# A nanobody against an Acidimicrobiales histidine phosphatase family protein

The nanobody covers a mixed surface on its target, a histidine phosphatase family protein from Acidimicrobiales: a helical hydrophobic patch around a tryptophan, bordered by charged side chains and loops, with an arginine-rich area alongside. All structures and binding effects described here come from computation, not from measurement.

Target sequence: MVEPRYMPRSTMLHLVRHADAGSRTAWVGNDFERPLDEHGRLQAEAIGAALASRPVRRILSSPYVRCVDTVVPLGRILDLPVETCDELAEGSYVNSAFELLGSLASAEGDAVLCSHGDVIPGLLWVLDRYGLDIGELGRCKKGSIWELEVRDGRIVGAAYRHPRTFGA

Starting nanobody: QVQLQESGGGLVQAGGSLRLSCAGSGRGISLAGMAWFRQAPGKEREFVSSIRFSDGKTVYRDSVKGRFTIARDNAANAVYLQMNSLKPEDTAVYYCAALLRTTPDMYWGQGTQVTVSS

Numbering is sequential along each chain and follows no antibody scheme. At the start, binder A35, S50, A97, L99 and M106 surround target W125. The CDR3 backbone hydrogen-bonds to target R129, while R52 and K57 of CDR2 pair with target D128. Framework E44 reaches target R17, R24, R34 and R66. Each round makes a swap in the running best, initially this starting design.

## The CDR loops over the target helices

The first round makes the swap A32D in CDR1, and predicted affinity is about the same. Aspartate rests against target R129 just as alanine does. Although the charges are complementary, no salt bridge appears, and the swap is not kept.

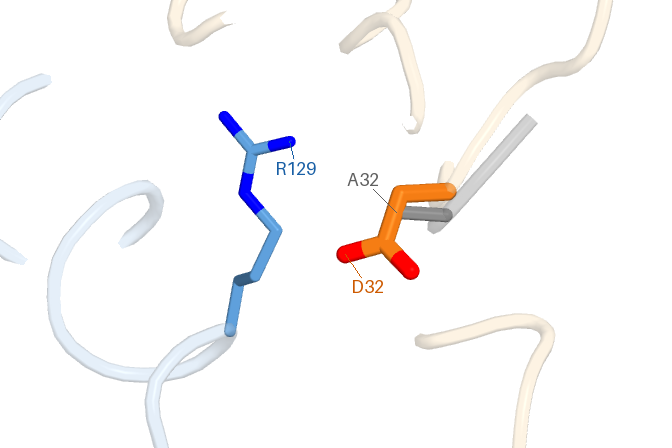
A32D beside target R129, with the old side chain in gray, the new one in orange and target residues in blue. The close-ups each come from a single predicted structure, whose polar contacts are dashed; the text follows the consensus of the predictions, so the two can differ.

P104R, in CDR3, leaves the nanobody about as likely to bind, by the model. Proline lies against target N95 and F98. Arginine keeps that packing, extends to target V126 and Y130, hydrogen-bonds to N95 and forms a salt bridge with target E99. Other contacts come and go, with binder E44 losing target R24 and binder S50 leaving target W125, so gains and losses may cancel. Proline stays.

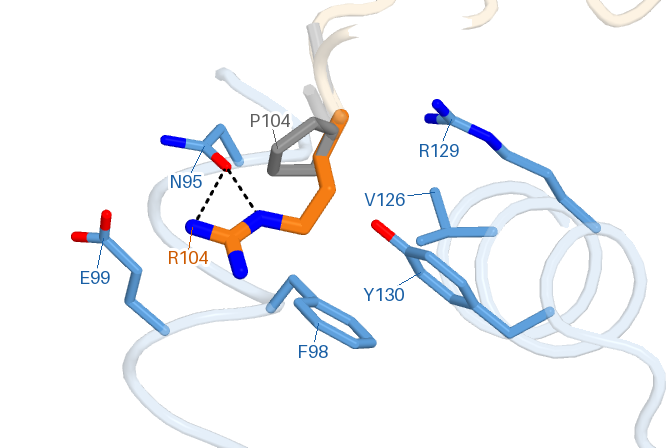
P104R among target N95, F98, E99, V126, R129 and Y130.

With L100F in CDR3, predicted affinity is essentially unchanged. Both residues hydrogen-bond to target R129 through the backbone, which an aromatic side chain has no obvious way to improve. The running best keeps leucine.

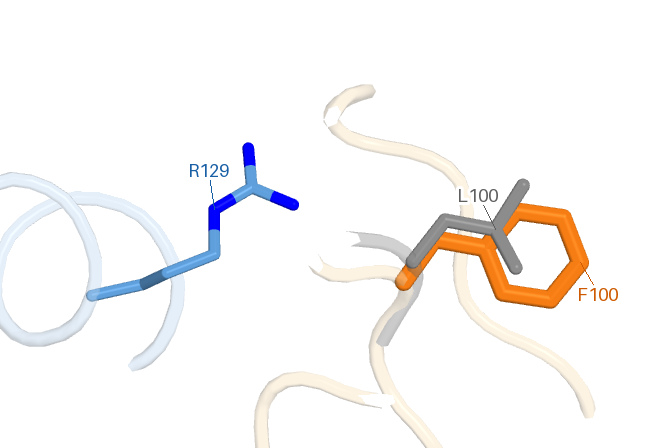
L100F and target R129.

The next round tries G33A in CDR1, and predicted affinity is lower. Glycine only grazes target W125, and with alanine the model cannot place the nanobody reliably. There may be no room for a methyl group, or the loop may need a backbone shape that glycine adopts easily. The swap is dropped.

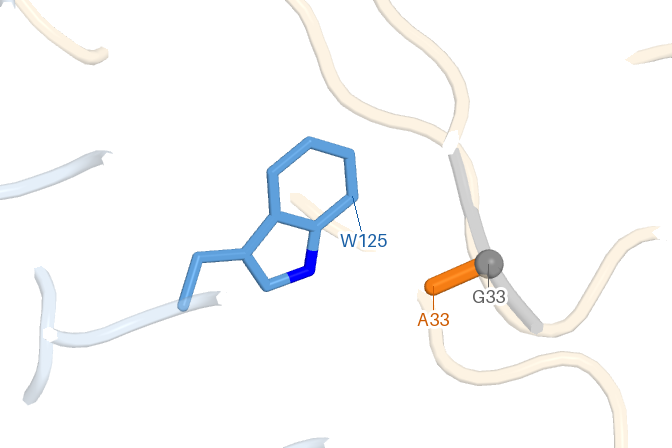
G33A next to target W125.

R101Q in CDR3 makes no clear difference to predicted affinity. Arginine has only marginal contact with target R129, whereas glutamine hydrogen-bonds to it through the backbone. Binder F37 also meets target D118, and binder D105 bonds to target Y93. These additions bring no evident benefit, and arginine remains.

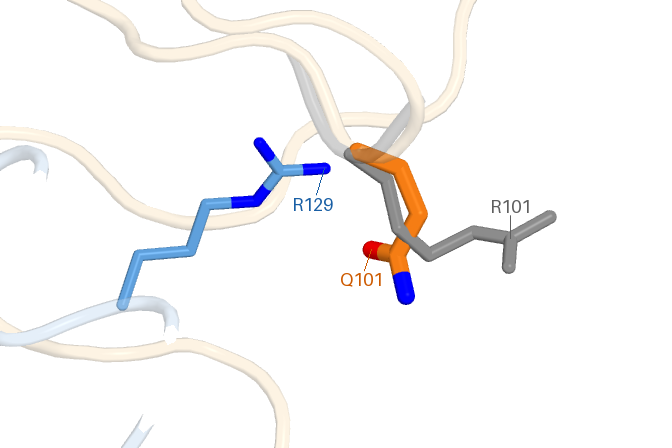
R101Q with target R129.

Back in CDR1, G33T makes the nanobody far less likely to bind, by the model. Glycine's light touch on target W125 gives way to a complex too uncertain to interpret. Threonine is branched and larger than alanine, so its heavier penalty fits either crowding or backbone strain. Glycine is retained.

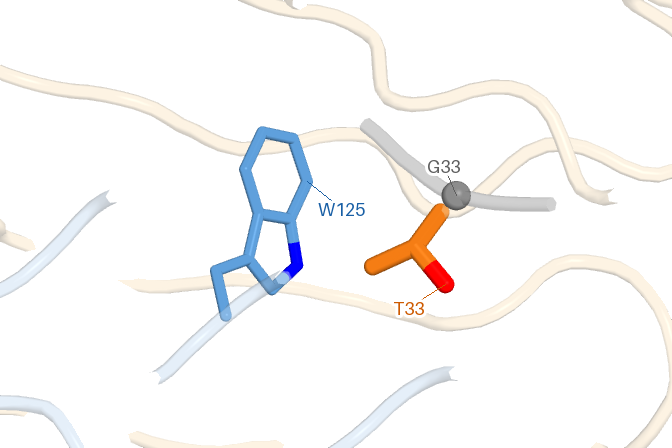
G33T next to target W125.

Predicted affinity is lower after L99K in CDR3. Leucine sits against target W125 and V126, while the lysine variant has no dependable modelled placement. A long, charged side chain plausibly fits poorly on this hydrophobic surface, close to the positive target R129. The swap is set aside.

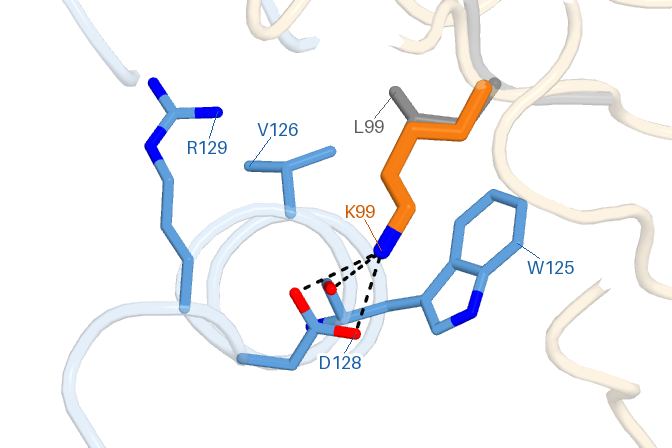
L99K with target W125, V126, D128 and R129.

P104H in CDR3 leaves predicted affinity about level. Histidine retains proline's contacts with target N95 and F98, adds V126 and Y130, and hydrogen-bonds to N95 and Y130. Binder F37 also gains target D118. As with arginine here, wider contact brings no clear advantage, and the starting design is still the running best.

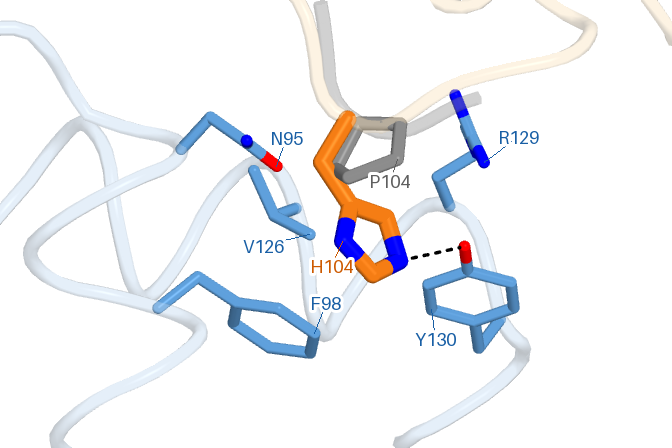
P104H among target N95, F98, V126, R129 and Y130.

After M106V in CDR3, the design is about as likely to bind as before, by the model. Methionine spans target V94 and W125, but the shorter valine reaches only V94. The position seems to tolerate a smaller hydrophobic residue, though the swap is not carried forward.

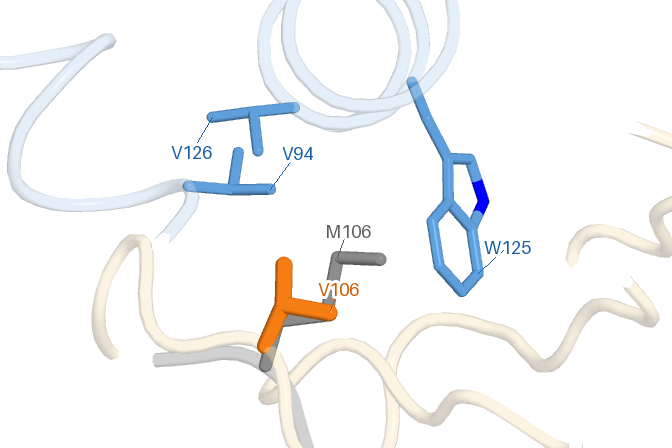
M106V with target V94, W125 and V126.

## The charged rim at target D128 and R129

This round makes R52N in CDR2, with little effect on predicted affinity. Arginine forms a salt bridge with target D128 and hydrogen-bonds to its backbone, whereas asparagine scarcely reaches target D128 or R129. Elsewhere, binder F37 gains target D118 and binder E44 loses target R24. Binder K57 also pairs with D128, which may make the arginine dispensable. The running best keeps R52.

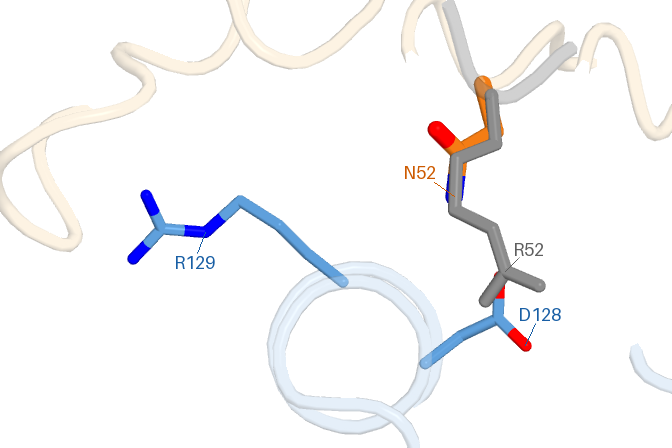
R52N near target D128 and R129.

Reversing a CDR3 charge with R101E also leaves predicted affinity much as it is. The glancing contact with target R129 becomes a backbone hydrogen bond, as it does with glutamine, and binder F37 meets target D118. No salt bridge forms, suggesting that charge matters little here. The swap is not adopted.

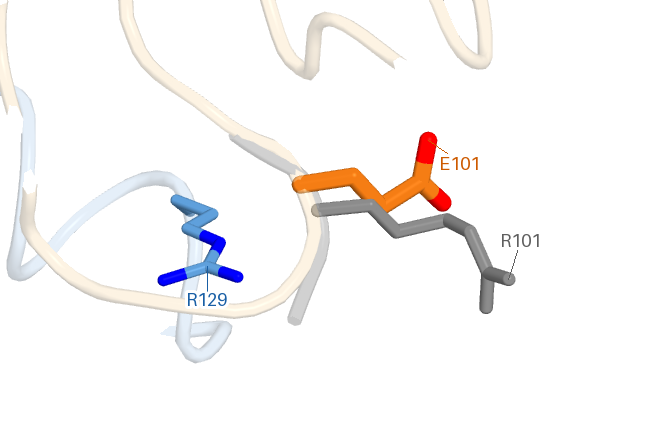
R101E with target R129.

## CDR3 across target V94, F98 and W125

A97F, at the base of CDR3, makes binding less likely, by the model. Alanine lies directly against target W125, and the phenylalanine variant yields no trustworthy arrangement of the complex. A ring probably overfills a space suited to a methyl group, so alanine stays.

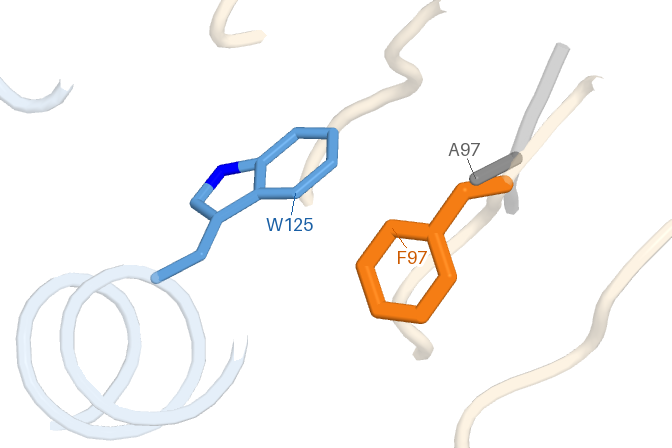
A97F beside target W125.

With M106I in CDR3, predicted affinity is higher. Isoleucine keeps methionine's contacts with target V94 and W125 and adds G122 and V126. Its branched shape, one carbon larger than valine, may fit this helical surface better than either alternative.

The framework contacts shift too. Binder E44 gains hydrogen bonds to target H116 and the G117 backbone while giving up its salt bridges to target R24 and R34, and binder G42 loses its backbone bond to R24. The benefit therefore need not be wholly local. M106I joins the running best.

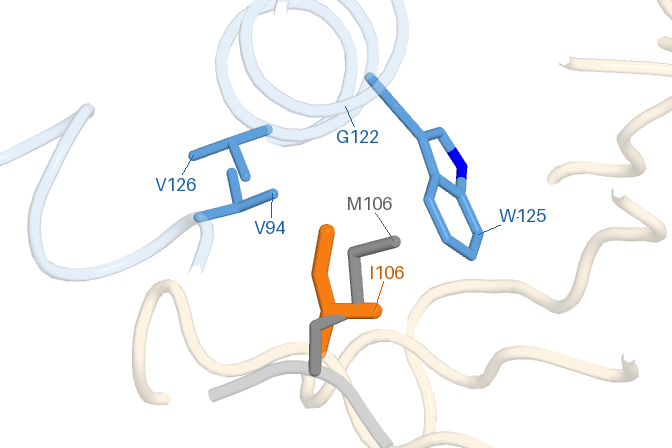
M106I with target V94, G122, W125 and V126.

On this new background, P104L in CDR3 gives lower predicted affinity. Proline now rests on target F98, while leucine spreads over target N95, F98, V126 and Y130. Binder G42 regains its bond to target R24, but binder E44 loses its packing against target E90 and its contacts with H116. The larger side chain may seat the whole nanobody less favorably. Proline is kept.

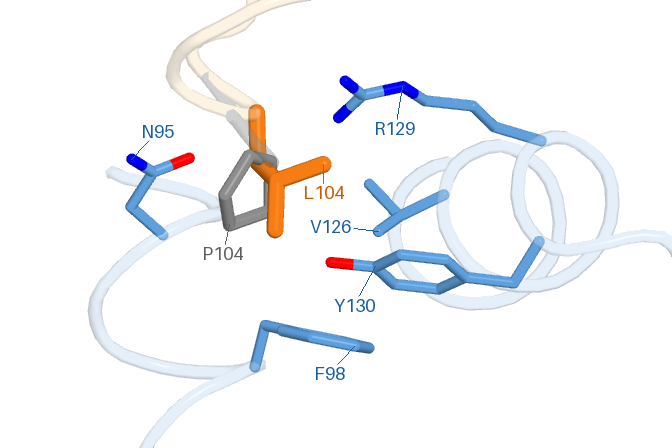
P104L among target N95, F98, V126, R129 and Y130.

Predicted affinity holds steady with the neighboring swap, T103S. Threonine and serine make the same backbone hydrogen bond to target R129, so threonine's methyl group appears to contribute little. The running best does not change.

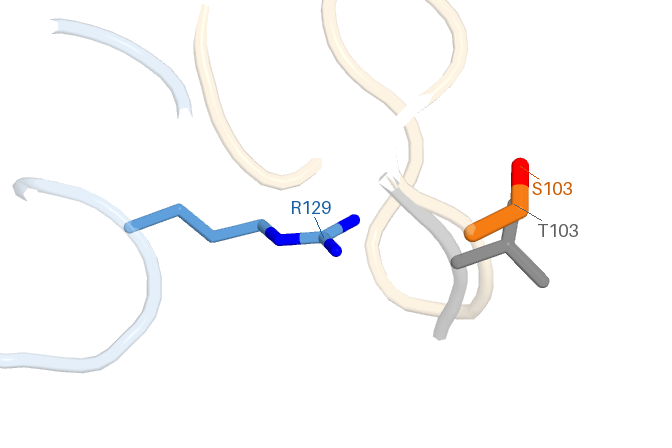
T103S and target R129.

P104K leaves the nanobody less likely to bind, by the model. Lysine keeps proline's contact with target F98 and adds Y130, which does not explain the decline. Arginine and histidine are tolerated here alongside binder M106, while leucine and lysine fare worse alongside I106, so the effects of side chain and background cannot be separated. Proline again stays.

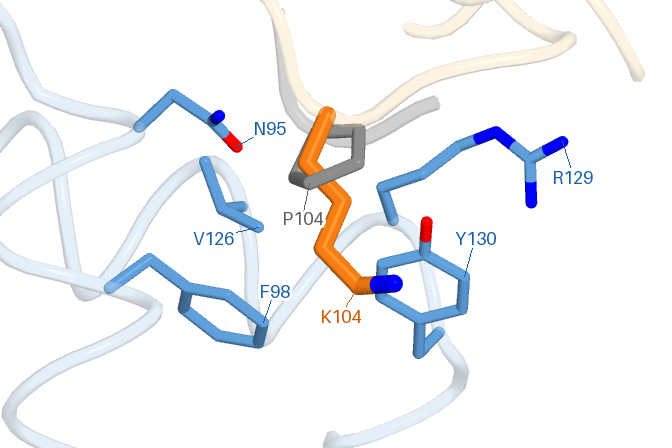
P104K among target N95, F98, V126, R129 and Y130.

## The CDR2 loop

The swap G56D in CDR2 gives higher predicted affinity. Neither residue makes a lasting contact with the target. Elsewhere, binder F37 comes against target P121 and binder P104 against target V126. An indirect effect on loop shape or overall charge is possible, but the contacts leave the cause open. G56D is carried forward with M106I.

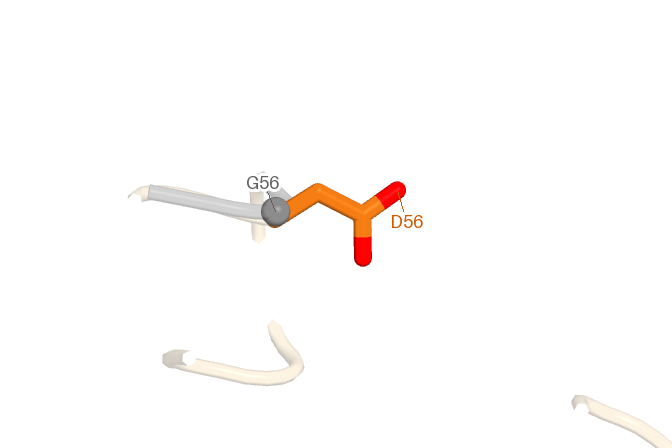
G56D, with no target residue near enough to be drawn.

## CDR3 between target W125 and R129

With L99G in CDR3, predicted affinity is far higher. In the running best, leucine presses against target W125, V126 and R129, whereas glycine only brushes W125 and R129. Binder D105 gains a backbone hydrogen bond to target R129 and binder R52 settles against target D128, although binder F37 leaves target P121 and binder I106 leaves target G122.

Removing the side chain may relieve crowding or let CDR3 bend more comfortably around target R129. Either reading also fits the poor result with lysine, which keeps the bulk and adds a charge. L99G enters the running best.

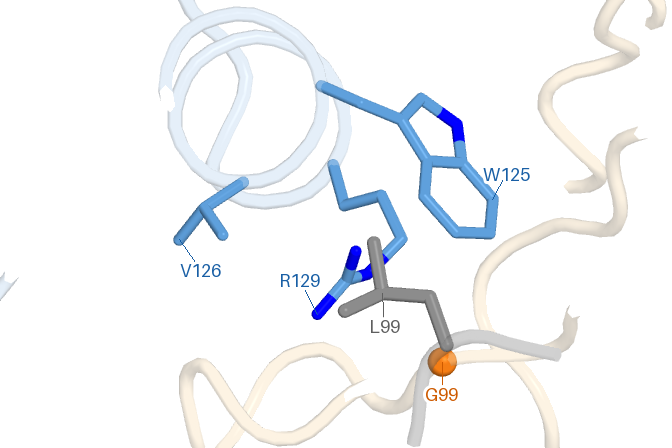
L99G with target W125, V126 and R129.

## The interface as a whole

The best design overall carries G56D, L99G and M106I. Its predicted affinity is far higher than that of the start, and its interface is modelled with confidence.

Final nanobody: QVQLQESGGGLVQAGGSLRLSCAGSGRGISLAGMAWFRQAPGKEREFVSSIRFSDDKTVYRDSVKGRFTIARDNAANAVYLQMNSLKPEDTAVYYCAAGLRTTPDIYWGQGTQVTVSS

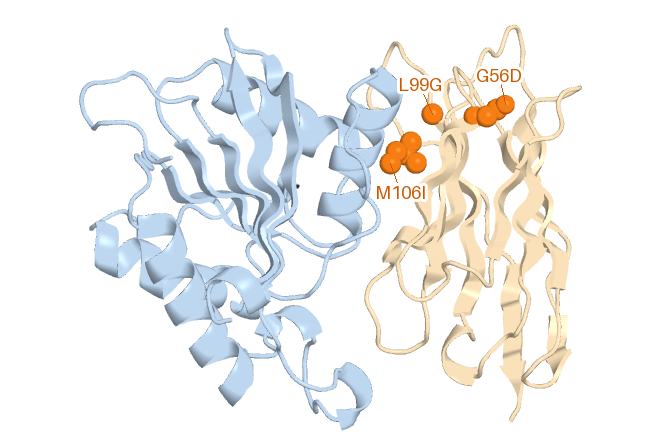
The final complex, with the target in pale blue, the binder in pale orange and the side chains that differ from the start as orange spheres.

The predictions favor a binder that leaves room for target W125. Small residues at binder A35, S50 and A97 lie against it, and glycine is the best residue tried at both 33 and 99. Next to them, isoleucine is preferred at binder 106, covering target V94 and W125. Binder P104 covers target N95, F98 and V126, and no replacement tried improves on it.

Target R129 is held largely by hydrogen bonds involving backbone atoms, at binder 100, 101, 103 and 105, and the side-chain swaps tried in that group change little. Charged pairs complete the modelled interface: binder R52 and K57 with target D128, binder E44 with target R17 and R66, binder D62 with target R139, and binder K65 with target E136. Of these binder residues only R52 is tested, and it appears replaceable. Aspartate is favored over glycine at binder 56, despite having no steady partner.

The predictions argue against adding bulk at binder 33 or 97, placing lysine at 99, or putting leucine or lysine at 104 alongside I106. They favor small side chains around the target's tryptophan and a compact hydrophobic one beside them, even where a larger residue would touch more of the target.